# Antibody substitutions against Lachancea LADA_0H03136g1_1

The target was LADA_0H03136g1_1, a protein from the yeast Lachancea, and the sequence used may be just one domain of it. The site covered a helix near the C-terminus, the tail following it and nearby loops.

Target sequence: MDTKDILLTLESIKKACSALCRQEQRRTLLSKDTRLFLESVFEKKRCPNSRERKAIADKCGLTPVQVGVWFRNRRARFVPHFT

Starting antibody Fv: VH: QVQLVQSGAEVKKPGSSVKVSCKASGGSSDDYIYGWVRQAPGQGLEWVGSVVTASGFTNYARKFQGRVTITADKSSNIAYMELTSLRFEDTAVYYCARKKVYVSLNEDPDSEDDQPVWGQGTTVTVSS VL: QSALTQPPSASGSPGQSVTISCTGTYNDAIDMDLVSWYQQHAGKVPKLMIFEANKRPSGVPDRFSGSKSGNTASLTVSGLQAEDEADYYCSSLDFSQREQVFGGGTKLTVL

Computed backbone of the complex, before any changes:
């Protein structure tokens, strides 16, 4: 899966979630909607690149670094590895 | 700095089993992934398997599936790798390594504390 | 043999640059964005030099750099020094088999 595929997925999900997004709390604990969104992206792309992380971050109200941490932790739960 | 200290060298006969331990010298309440990598004489690194301390969830390289069991005892900070039905080609140095998991979303994921730490290796020799 | 292919050897003279390749075989299951590079001196434990294709751990000199293009990751060692003589291994994840994988290794000789 390439960058275009993940960006298209984000656009589709963004349309479905735009009315429900709570931007005021983007820097707090992860909401259920945010977790579901991140899981849906993970199904398509296990390791987003820097542009993809920025796009995901913008949607979730997280920083690109926080998105990177989420995916790193999620990969460790999928394929435990020490690096 | 944490050190991983592995159990001593072992000489085993074909068909027997070996259990290698890997103890972290410093205590911690954090969760880790312990991985086992082996290296036969003059050969490259080969992943054997890994375990997550929090859940006990494991994954093993296909060639070892059915012969290897990897565990971690969170209370003692010891990880174990047991390899059964030993063959001559299992002769290798067995390394453990560990990496911290469950880094807070607000922490720097590339910090020195997130890098793997390696044990000194345990030589396992299978000979008749 | 390995899902990651490396040349068996590489060499360079002091001060030069050497690039070691690591190529995934035949599938999208191995994510080259997750490639790590390990250095191993004879009789020593491996040391992480690069992770996530191009990130350098604290304490690793910036003359070690990593890159990725398509299905090939590369480790470049610039300003080659005698102590860089070692075996170098790439590693990544095979998501289809749920395995961590290593390349076969490259012996770097400093001439």
């Amino acid at each position: 899966m390439d960058t275009k595929d993940i960006l298209l997925t984000l656009e589709s999900i963004k349309k479905a979630c735009s009315a429900l997004c709570r931007q005021e709390q983007r820097r707090t604990l992860l909401s259920k909607d945010t977790r579901l969104f991140l899981e849906s992206v993970f199904e398509k792309k296990r390791c987003p690149n820097s542009r993809e992380r920025k796009a995901i971050a913008d949607k979730c109200g997280l920083t690109p670094v926080q998105v990177g941490v989420w995916f790193r932790n999620r990969r460790a739960r999928f394929v435990p590895h020490f690096t | 700095q944490v050190q991983l200290v592995q159990s001593g060298a072992e000489v085993k006969k074909p068909g027997s089993s070996v259990k290698v331990s890997c103890k972290a010298s410093g205590g911690s309440s954090d969760d880790y992934i312990y991985g086992w990598v082996r290296q036969a004489p003059g050969q490259g690194l080969e992943w054997v398997g890994s375990v997550v301390t929090a859940s006990g969830f494991t994954n093993y390289a296909r060639k070892f599936q059915g012969r290897v069991t990897i565990t971690a005892d969170k209370s003692s900070n010891i990880a174990y790798m047991e390899l059964t039905s030993l063959r001559f080609e299992d002769t290798a140095v067995y390394y453990c390594a560990r990496k911290k998991v469950y880094v807070s979303l607000n922490e720097d994921p590339d910090s020195e504390d997130d890098q793997p730490v390696w044990g000194q290796g345990t030589t396992v020799t299978v000979s008749s | 043999q390995s899902a990651l292919t490396q040349p068996p050897s590489a060499s360079g003279s002091p001060g030069q640059s050497v690039t070691i390749s690591c190529t995934g075989t035949y599938n999208d299951a191995i994510d080259m964005d997750l490639v790590s590079w390990y250095q191993q001196h004879a009789g020593k434990v491996p040391k992480l030099m690069i992770f996530e294709a191009n990130k350098r751990p604290s304490g690793v000199p910036d003359r070690f750099s990593g890159s990725k293009s398509g299905n090939t990751a590369s480790l470049t060692v610039s300003g080659l020094q005698a102590e860089d003589e070692a075996d170098y291994y790439c590693s990544s994840l095979d998501f289809s088999q749920r395995e961590q994988v290593f390349g076969g290794g490259t012996k770097l000789t400093v001439l």

All structures and changes in binding described here were computed, not measured. Numbering runs sequentially along each chain rather than by an antibody scheme. A script chose the substitutions and applied them to the current lead, meaning the best design so far, initially the starting Fv.

## The light chain and the target's tail

Light-chain Leu93Phe decreased predicted affinity. The original leucine, in CDR-L3, rested against target His81, and the phenylalanine variant could not be placed reliably on the target. The ring may have been too bulky for that space.

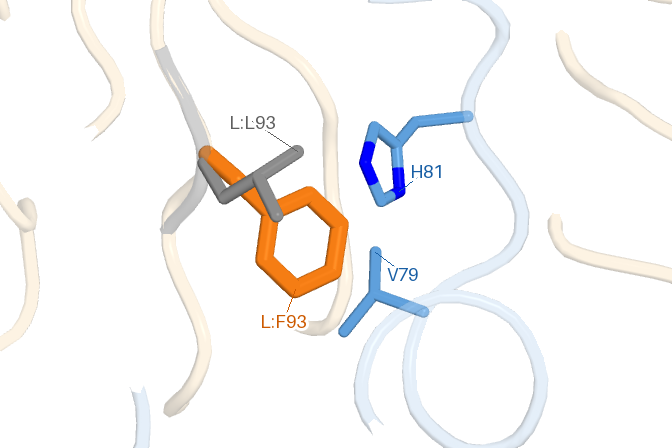
Light-chain Leu93Phe overlaid on the earlier pose near target Val79 and His81, with the old side chain gray, the new one orange and target residues blue. Only one of the repeated predictions is pictured each time, with dashes for its possible hydrogen bonds; some don't hold up in repeat predictions, and the text doesn't count them.

With heavy-chain Pro116Ala + light-chain Leu34Asn + light-chain Leu93Phe, the modelled interface deteriorated. On the target, the proline had touched Thr83, the first leucine Cys47 and Arg75, and the second His81. No dependable binding geometry emerged, and since Leu93Phe was unfavorable alone, the other substitutions could not be judged.

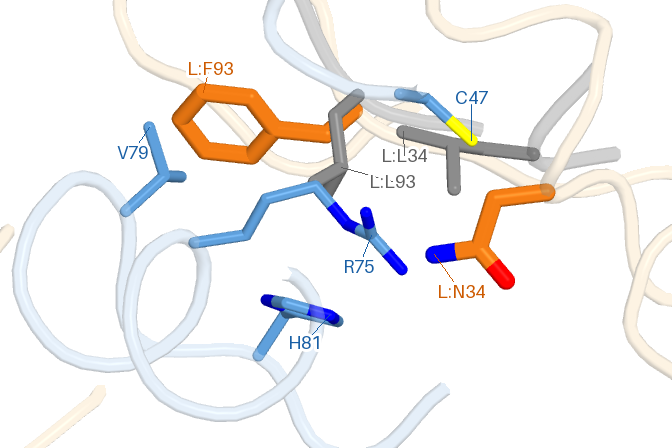
Light-chain Leu93Phe + Leu34Asn overlaid on the earlier pose, with target Cys47, Arg75, Val79 and His81.

Heavy-chain Phe57Leu + heavy-chain Pro109Asp + light-chain Phe95Ile lowered predicted affinity. Heavy-chain Phe57 had covered target Pro80, and the proline had lain along target Val65, Val69 and Arg72. Light-chain Phe95 had nestled among target Arg46, Arg75, Phe78 and Val79. The variant's placement was uncertain, but removing aromatic rings and putting a charge beside valines plausibly cost nonpolar contact. The starting Fv remained the current lead.

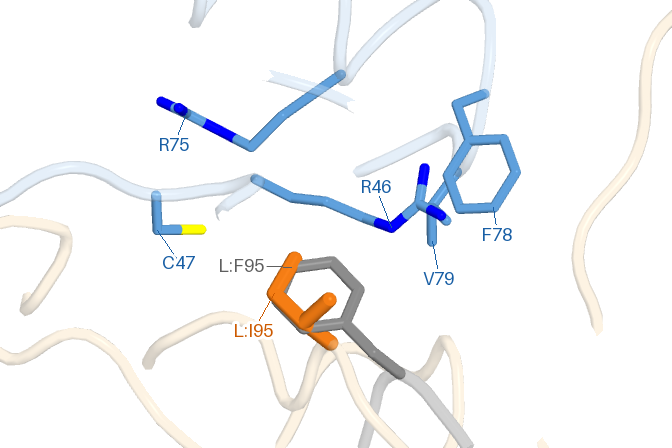
Light-chain Phe95Ile among target Arg46, Cys47, Arg75, Phe78 and Val79.

## CDR-H3 along the helix

Heavy-chain Val103Leu increased predicted affinity and became the current lead. This CDR-H3 position kept its backbone hydrogen bond to target Asn73, while the longer side chain reached target Arg72. Arginine's stalk offers a nonpolar surface, which probably suited leucine. Elsewhere, heavy-chain Tyr102 gained contact with target Arg77, and heavy-chain Pro109 lost contact with target Val65.

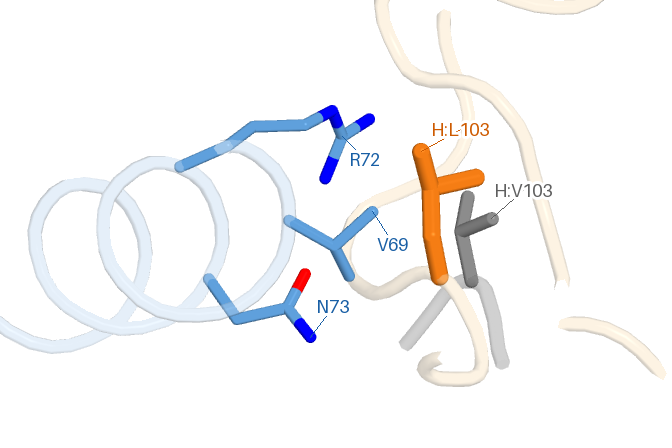
Heavy-chain Val103Leu beside target Val69, Arg72 and Asn73.

Heavy-chain Val101Leu improved the modelled interface and was carried forward too. Valine and leucine both made a backbone hydrogen bond to target Arg72, so the local contacts did not explain the gain. Farther away, light-chain Arg98 acquired a hydrogen bond to the backbone of target Phe78.

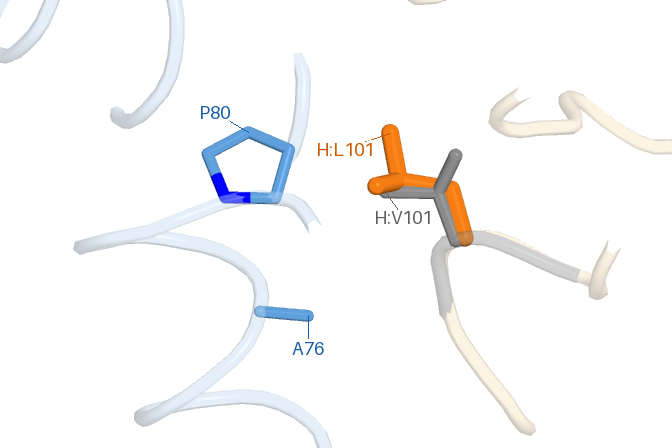
Heavy-chain Val101Leu near target Ala76 and Pro80, with the old binder overlaid on the new pose.

For heavy-chain Asp31His + Ala97Lys + Tyr102Arg, predicted affinity fell sharply. The aspartate had only grazed target Ala19, but the alanine had sat against target Phe82, and the tyrosine across target Asn73, Ala76 and Arg77. The complex could not be modelled with confidence. Lysine in a tight nonpolar space and arginine beside an arginine-rich helix were both plausible causes.

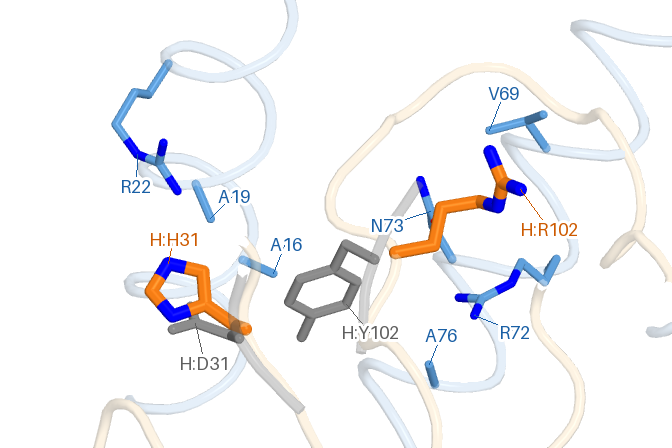
Heavy-chain Tyr102Arg + Asp31His overlaid on the earlier pose, with target residues including Ala19, Arg72, Asn73 and Ala76.

## The basic loop and the cleft between the chains

Heavy-chain Ile33Val + heavy-chain Tyr102Phe + light-chain Ile30Glu + light-chain Ser91Asn raised predicted affinity, and all four entered the current lead. The heavy-chain positions kept their partners: target Pro80, His81 and Phe82 for the valine, and target Asn73, Ala76 and Arg77 for the phenylalanine.

Light-chain Ile30 had lacked a stable contact, whereas glutamate lay against target Lys45 and Arg46, forming a salt bridge with Arg46 and a hydrogen bond to its backbone. Light-chain Asn91 hydrogen-bonded to target Thr83, which serine had only brushed. These polar gains may have outweighed losses such as the salt bridge from light-chain Asp33 to target Lys45, although no substitution was tested alone.

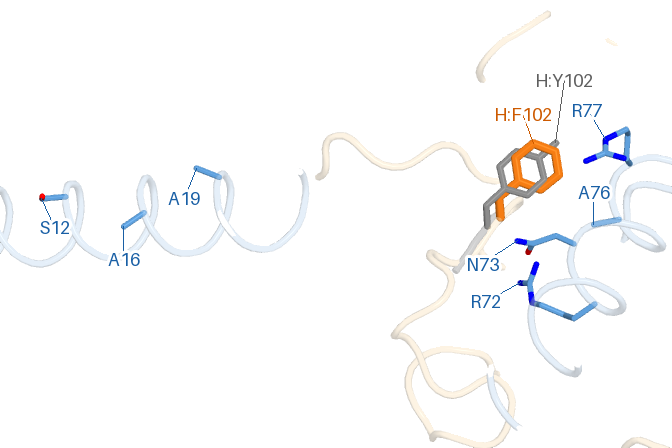
Heavy-chain Tyr102Phe with target residues including Arg72, Asn73, Ala76 and Arg77.

Heavy-chain Val52Trp + heavy-chain Ala97Phe + heavy-chain Asp114Glu + light-chain Leu93His made the modelled interface deteriorate markedly. Where valine had met target Pro80, tryptophan met target Ala16, Ala19 and Leu20. Heavy-chain position 97 lost target Phe82, position 114 lost its salt bridge to target Arg72, and the new histidine touched target Val79 instead of His81. Heavy-chain Val33 and Val37 also lost target Phe82, suggesting that added bulk had displaced the tail.

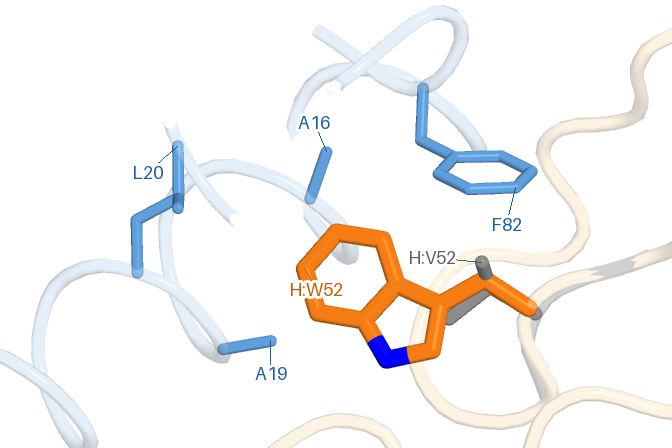
Heavy-chain Val52Trp with target Ala16, Ala19, Leu20 and Phe82, the old binder overlaid on the new pose.

After heavy-chain Leu103Glu + light-chain Arg98Met + light-chain Gln100Met, predicted affinity dropped steeply. The leucine had leaned on target Arg72. The arginine had hydrogen-bonded to the backbone of target Phe78, and the glutamine to target Thr83 and the Phe82 backbone. Methionine side chains cannot donate such bonds, and glutamate offers less nonpolar surface than leucine, but without a trustworthy structure the cause stayed open.

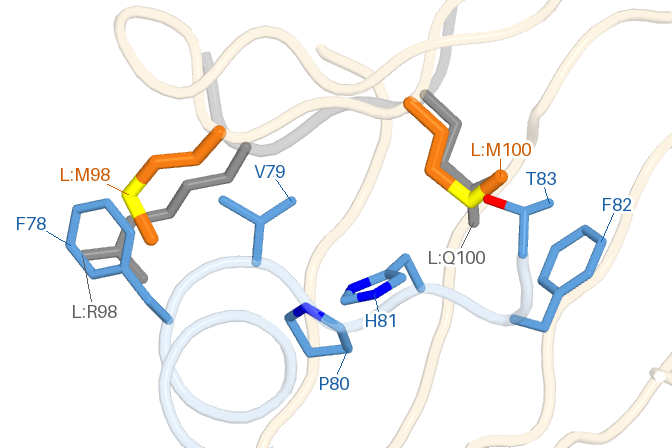
Light-chain Gln100Met + Arg98Met along target Phe78 through Thr83.

Heavy-chain Lys99Trp + heavy-chain Phe102Asn + light-chain Asp31Tyr + light-chain Arg98Tyr brought a large decrease in predicted affinity. The lysine had touched target Phe82, despite lying near the like-charged target Arg72, and the phenylalanine had covered the helix. The aspartate had paired with target Arg46, and the arginine had held target Phe78 and Val79. No reliable arrangement was found; crowding at the tail and loss of the salt bridge may both have contributed.

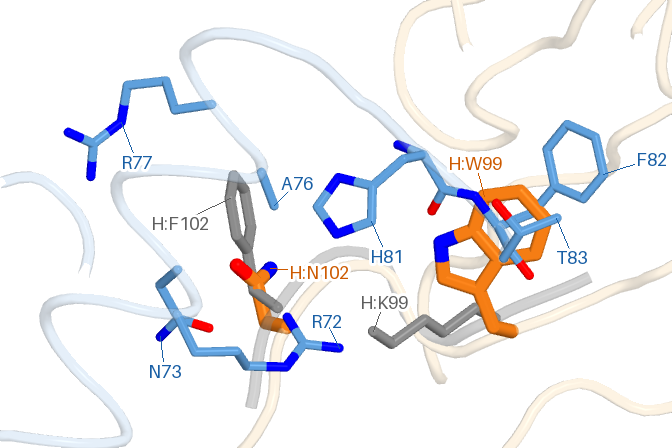
Heavy-chain Phe102Asn + Lys99Trp overlaid on the earlier pose, with target residues including Arg72, Asn73, Arg77 and Phe82.

With heavy-chain Ser50Thr + Glu107Ser + Asp114Asn, the modelled interface improved, and this design became the current lead. Threonine, with its extra methyl group, touched target Pro80 as well as the Phe82 that serine had reached. Heavy-chain position 107 still only skimmed target Val65 and Val69, while position 114 gave up its salt bridge to target Arg72. Heavy-chain Asn106 gained a hydrogen bond to target Gln66, as did light-chain Glu30 to the backbone of target Cys47. A snugger fit around the tail was one possible reason, though the substitutions were not separated.

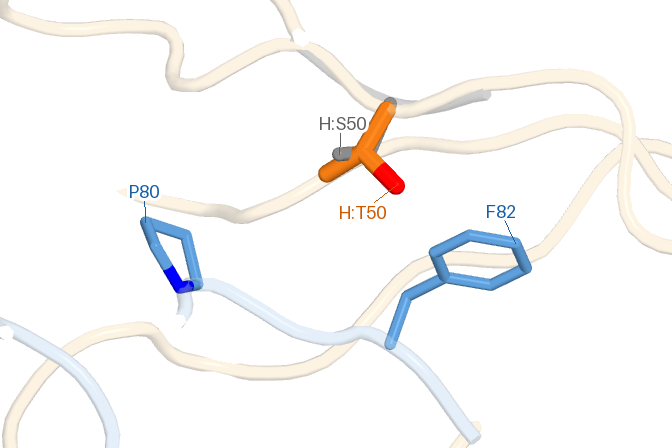
Heavy-chain Ser50Thr beside target Pro80 and Phe82, with the old binder overlaid on the new pose.

## CDR-L3, CDR-H3 and their neighbors

Light-chain Leu93Ser left predicted affinity about the same and was not kept. Leucine's contact with target His81 gave way to glancing contacts with Val79 and His81. Heavy-chain Lys99 picked up target His81, and light-chain Gln100 traded a hydrogen bond to the target backbone at Phe82 for one at Pro80. These adjustments may have compensated for the smaller side chain.

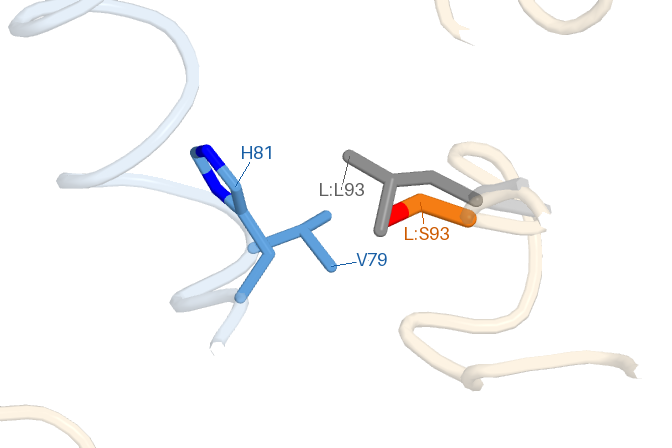
Light-chain Leu93Ser near target Val79 and His81.

Heavy-chain Gly35Trp + heavy-chain Phe102Val + light-chain Asp33Phe + light-chain Arg98Leu greatly decreased predicted affinity. On the target, the glycine had bordered Phe82, the phenylalanine had met Asn73 and Arg77, the aspartate Cys47, and the arginine Phe78 and Val79. The new contacts could not be established. Tryptophan may have taken space the tail needed, while the other substitutions could have disturbed the surrounding contacts.

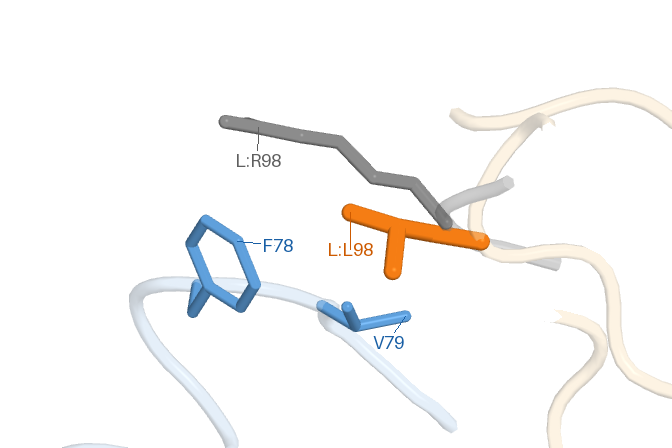
Light-chain Arg98Leu overlaid on the earlier pose beside target Phe78 and Val79.

Under heavy-chain Leu101Pro + heavy-chain Asn106Ser + heavy-chain Pro116Arg + light-chain Leu93Ile, the modelled interface deteriorated severely. Heavy-chain positions 100 and 101 both lost their backbone hydrogen bonds to target Arg72, perhaps because proline lacks an amide hydrogen and constrains the loop. Serine failed to keep asparagine's bond to target Gln66. The new arginine engaged target Thr83 rather than Phe82, and isoleucine touched target Val79 as well as His81, but these contacts evidently did not compensate.

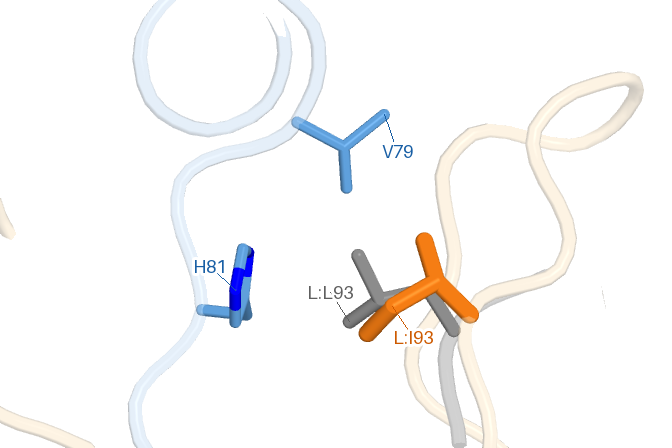
Light-chain Leu93Ile next to target Val79 and His81.

Heavy-chain Arg98Phe reduced predicted affinity. Both side chains made only marginal contact with target Phe82, and heavy-chain Leu101 and Phe102 actually gained contacts with target Pro80 and Ala76, respectively. The interface contacts did not account for the decrease; the arginine may have supported the base of CDR-H3.

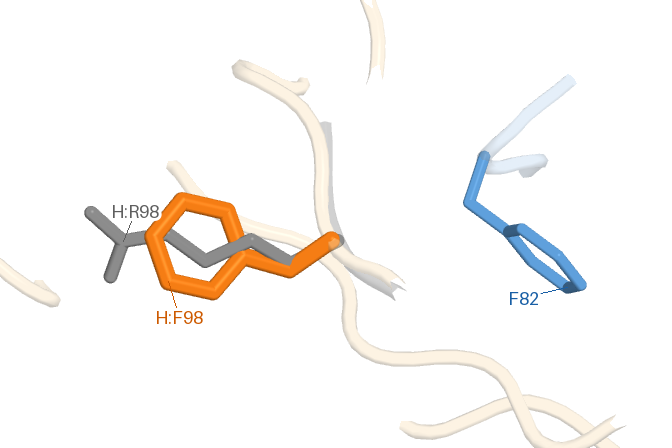
Heavy-chain Arg98Phe near target Phe82, with the old binder overlaid on the new pose.

For heavy-chain Asp31Gly + heavy-chain Phe102Asp + light-chain Asp28Ser + light-chain Glu99Asp, the decrease in predicted affinity was large. Heavy-chain position 31 still had no stable contact, and light-chain position 99 still only grazed target Val79. Heavy-chain Asp102 kept contact with target Asn73 and replaced the ring's contact with target Arg77 by a salt bridge. Meanwhile, light-chain positions 28 and 31 lost their salt bridges to target Arg46. The new charge pair apparently could not offset losing the ring, those bridges, or both.

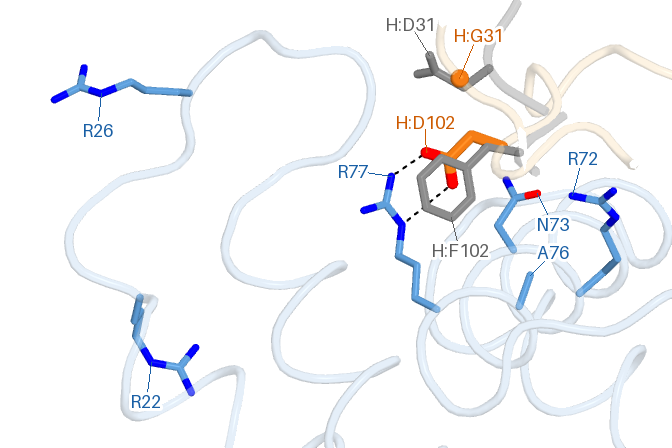
Heavy-chain Phe102Asp + Asp31Gly with target residues including Arg22, Arg26, Asn73 and Arg77.

Light-chain Gln100Leu made no appreciable difference to predicted affinity, so the current lead stood. Glutamine had touched target His81 and Phe82 and hydrogen-bonded to the tail, whereas leucine simply rested against target Phe82 and Thr83. Nonpolar contact may have made up for the missing bonds.

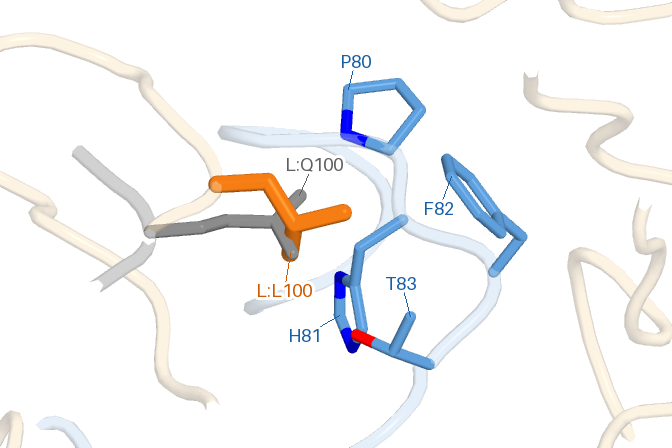
Light-chain Gln100Leu beside target Pro80, His81, Phe82 and Thr83.

## The interface as a whole

The best design was the one completed by heavy-chain Ser50Thr + Glu107Ser + Asp114Asn. It also carried heavy-chain Ile33Val + Val101Leu + Tyr102Phe + Val103Leu and light-chain Ile30Glu + Ser91Asn. Its interface was modelled confidently, and its predicted affinity was far higher than at the start.

Final sequence: VH: QVQLVQSGAEVKKPGSSVKVSCKASGGSSDDYVYGWVRQAPGQGLEWVGTVVTASGFTNYARKFQGRVTITADKSSNIAYMELTSLRFEDTAVYYCARKKLFLSLNSDPDSEDNQPVWGQGTTVTVSS VL: QSALTQPPSASGSPGQSVTISCTGTYNDAEDMDLVSWYQQHAGKVPKLMIFEANKRPSGVPDRFSGSKSGNTASLTVSGLQAEDEADYYCNSLDFSQREQVFGGGTKLTVL

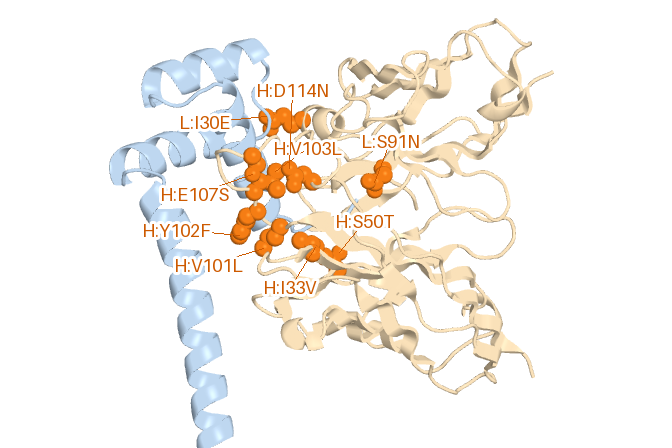
The final complex, with the target pale blue, the binder pale orange and side chains that differ from the start as orange spheres.

At the target's tail, the predictions favored a close-fitting, largely nonpolar cleft around Pro80 and Phe82, lined by compact heavy-chain Val33, Val37, Thr50, Val52 and Ala97 alongside Trp47 and Phe57. Light-chain Phe95 and Arg98 covered target Phe78 and Val79, and light-chain Asn91 offered target Thr83 a polar partner. Light-chain position 93 tolerated serine but not phenylalanine, and position 100 accepted glutamine or leucine.

Along the helix, they favored CDR-H3 backbone hydrogen bonds to target Arg72 and Asn73, with leucines at heavy-chain positions 101, 103 and 105, an aromatic ring at 102 and asparagine at 106. At the basic loop, they favored acidic light-chain Asp28, Glu30 and Asp31 around target Arg46, whereas the salt bridge from heavy-chain position 114 to target Arg72 appeared dispensable.

The predictions disfavored phenylalanine at heavy-chain position 98. They also went against designs that crowded the tail's cleft, put proline at heavy-chain position 101, removed the ring at 102, replaced light-chain Arg98 or stripped acids from CDR-L1, although those warnings came from combined substitutions and were less certain for any single position.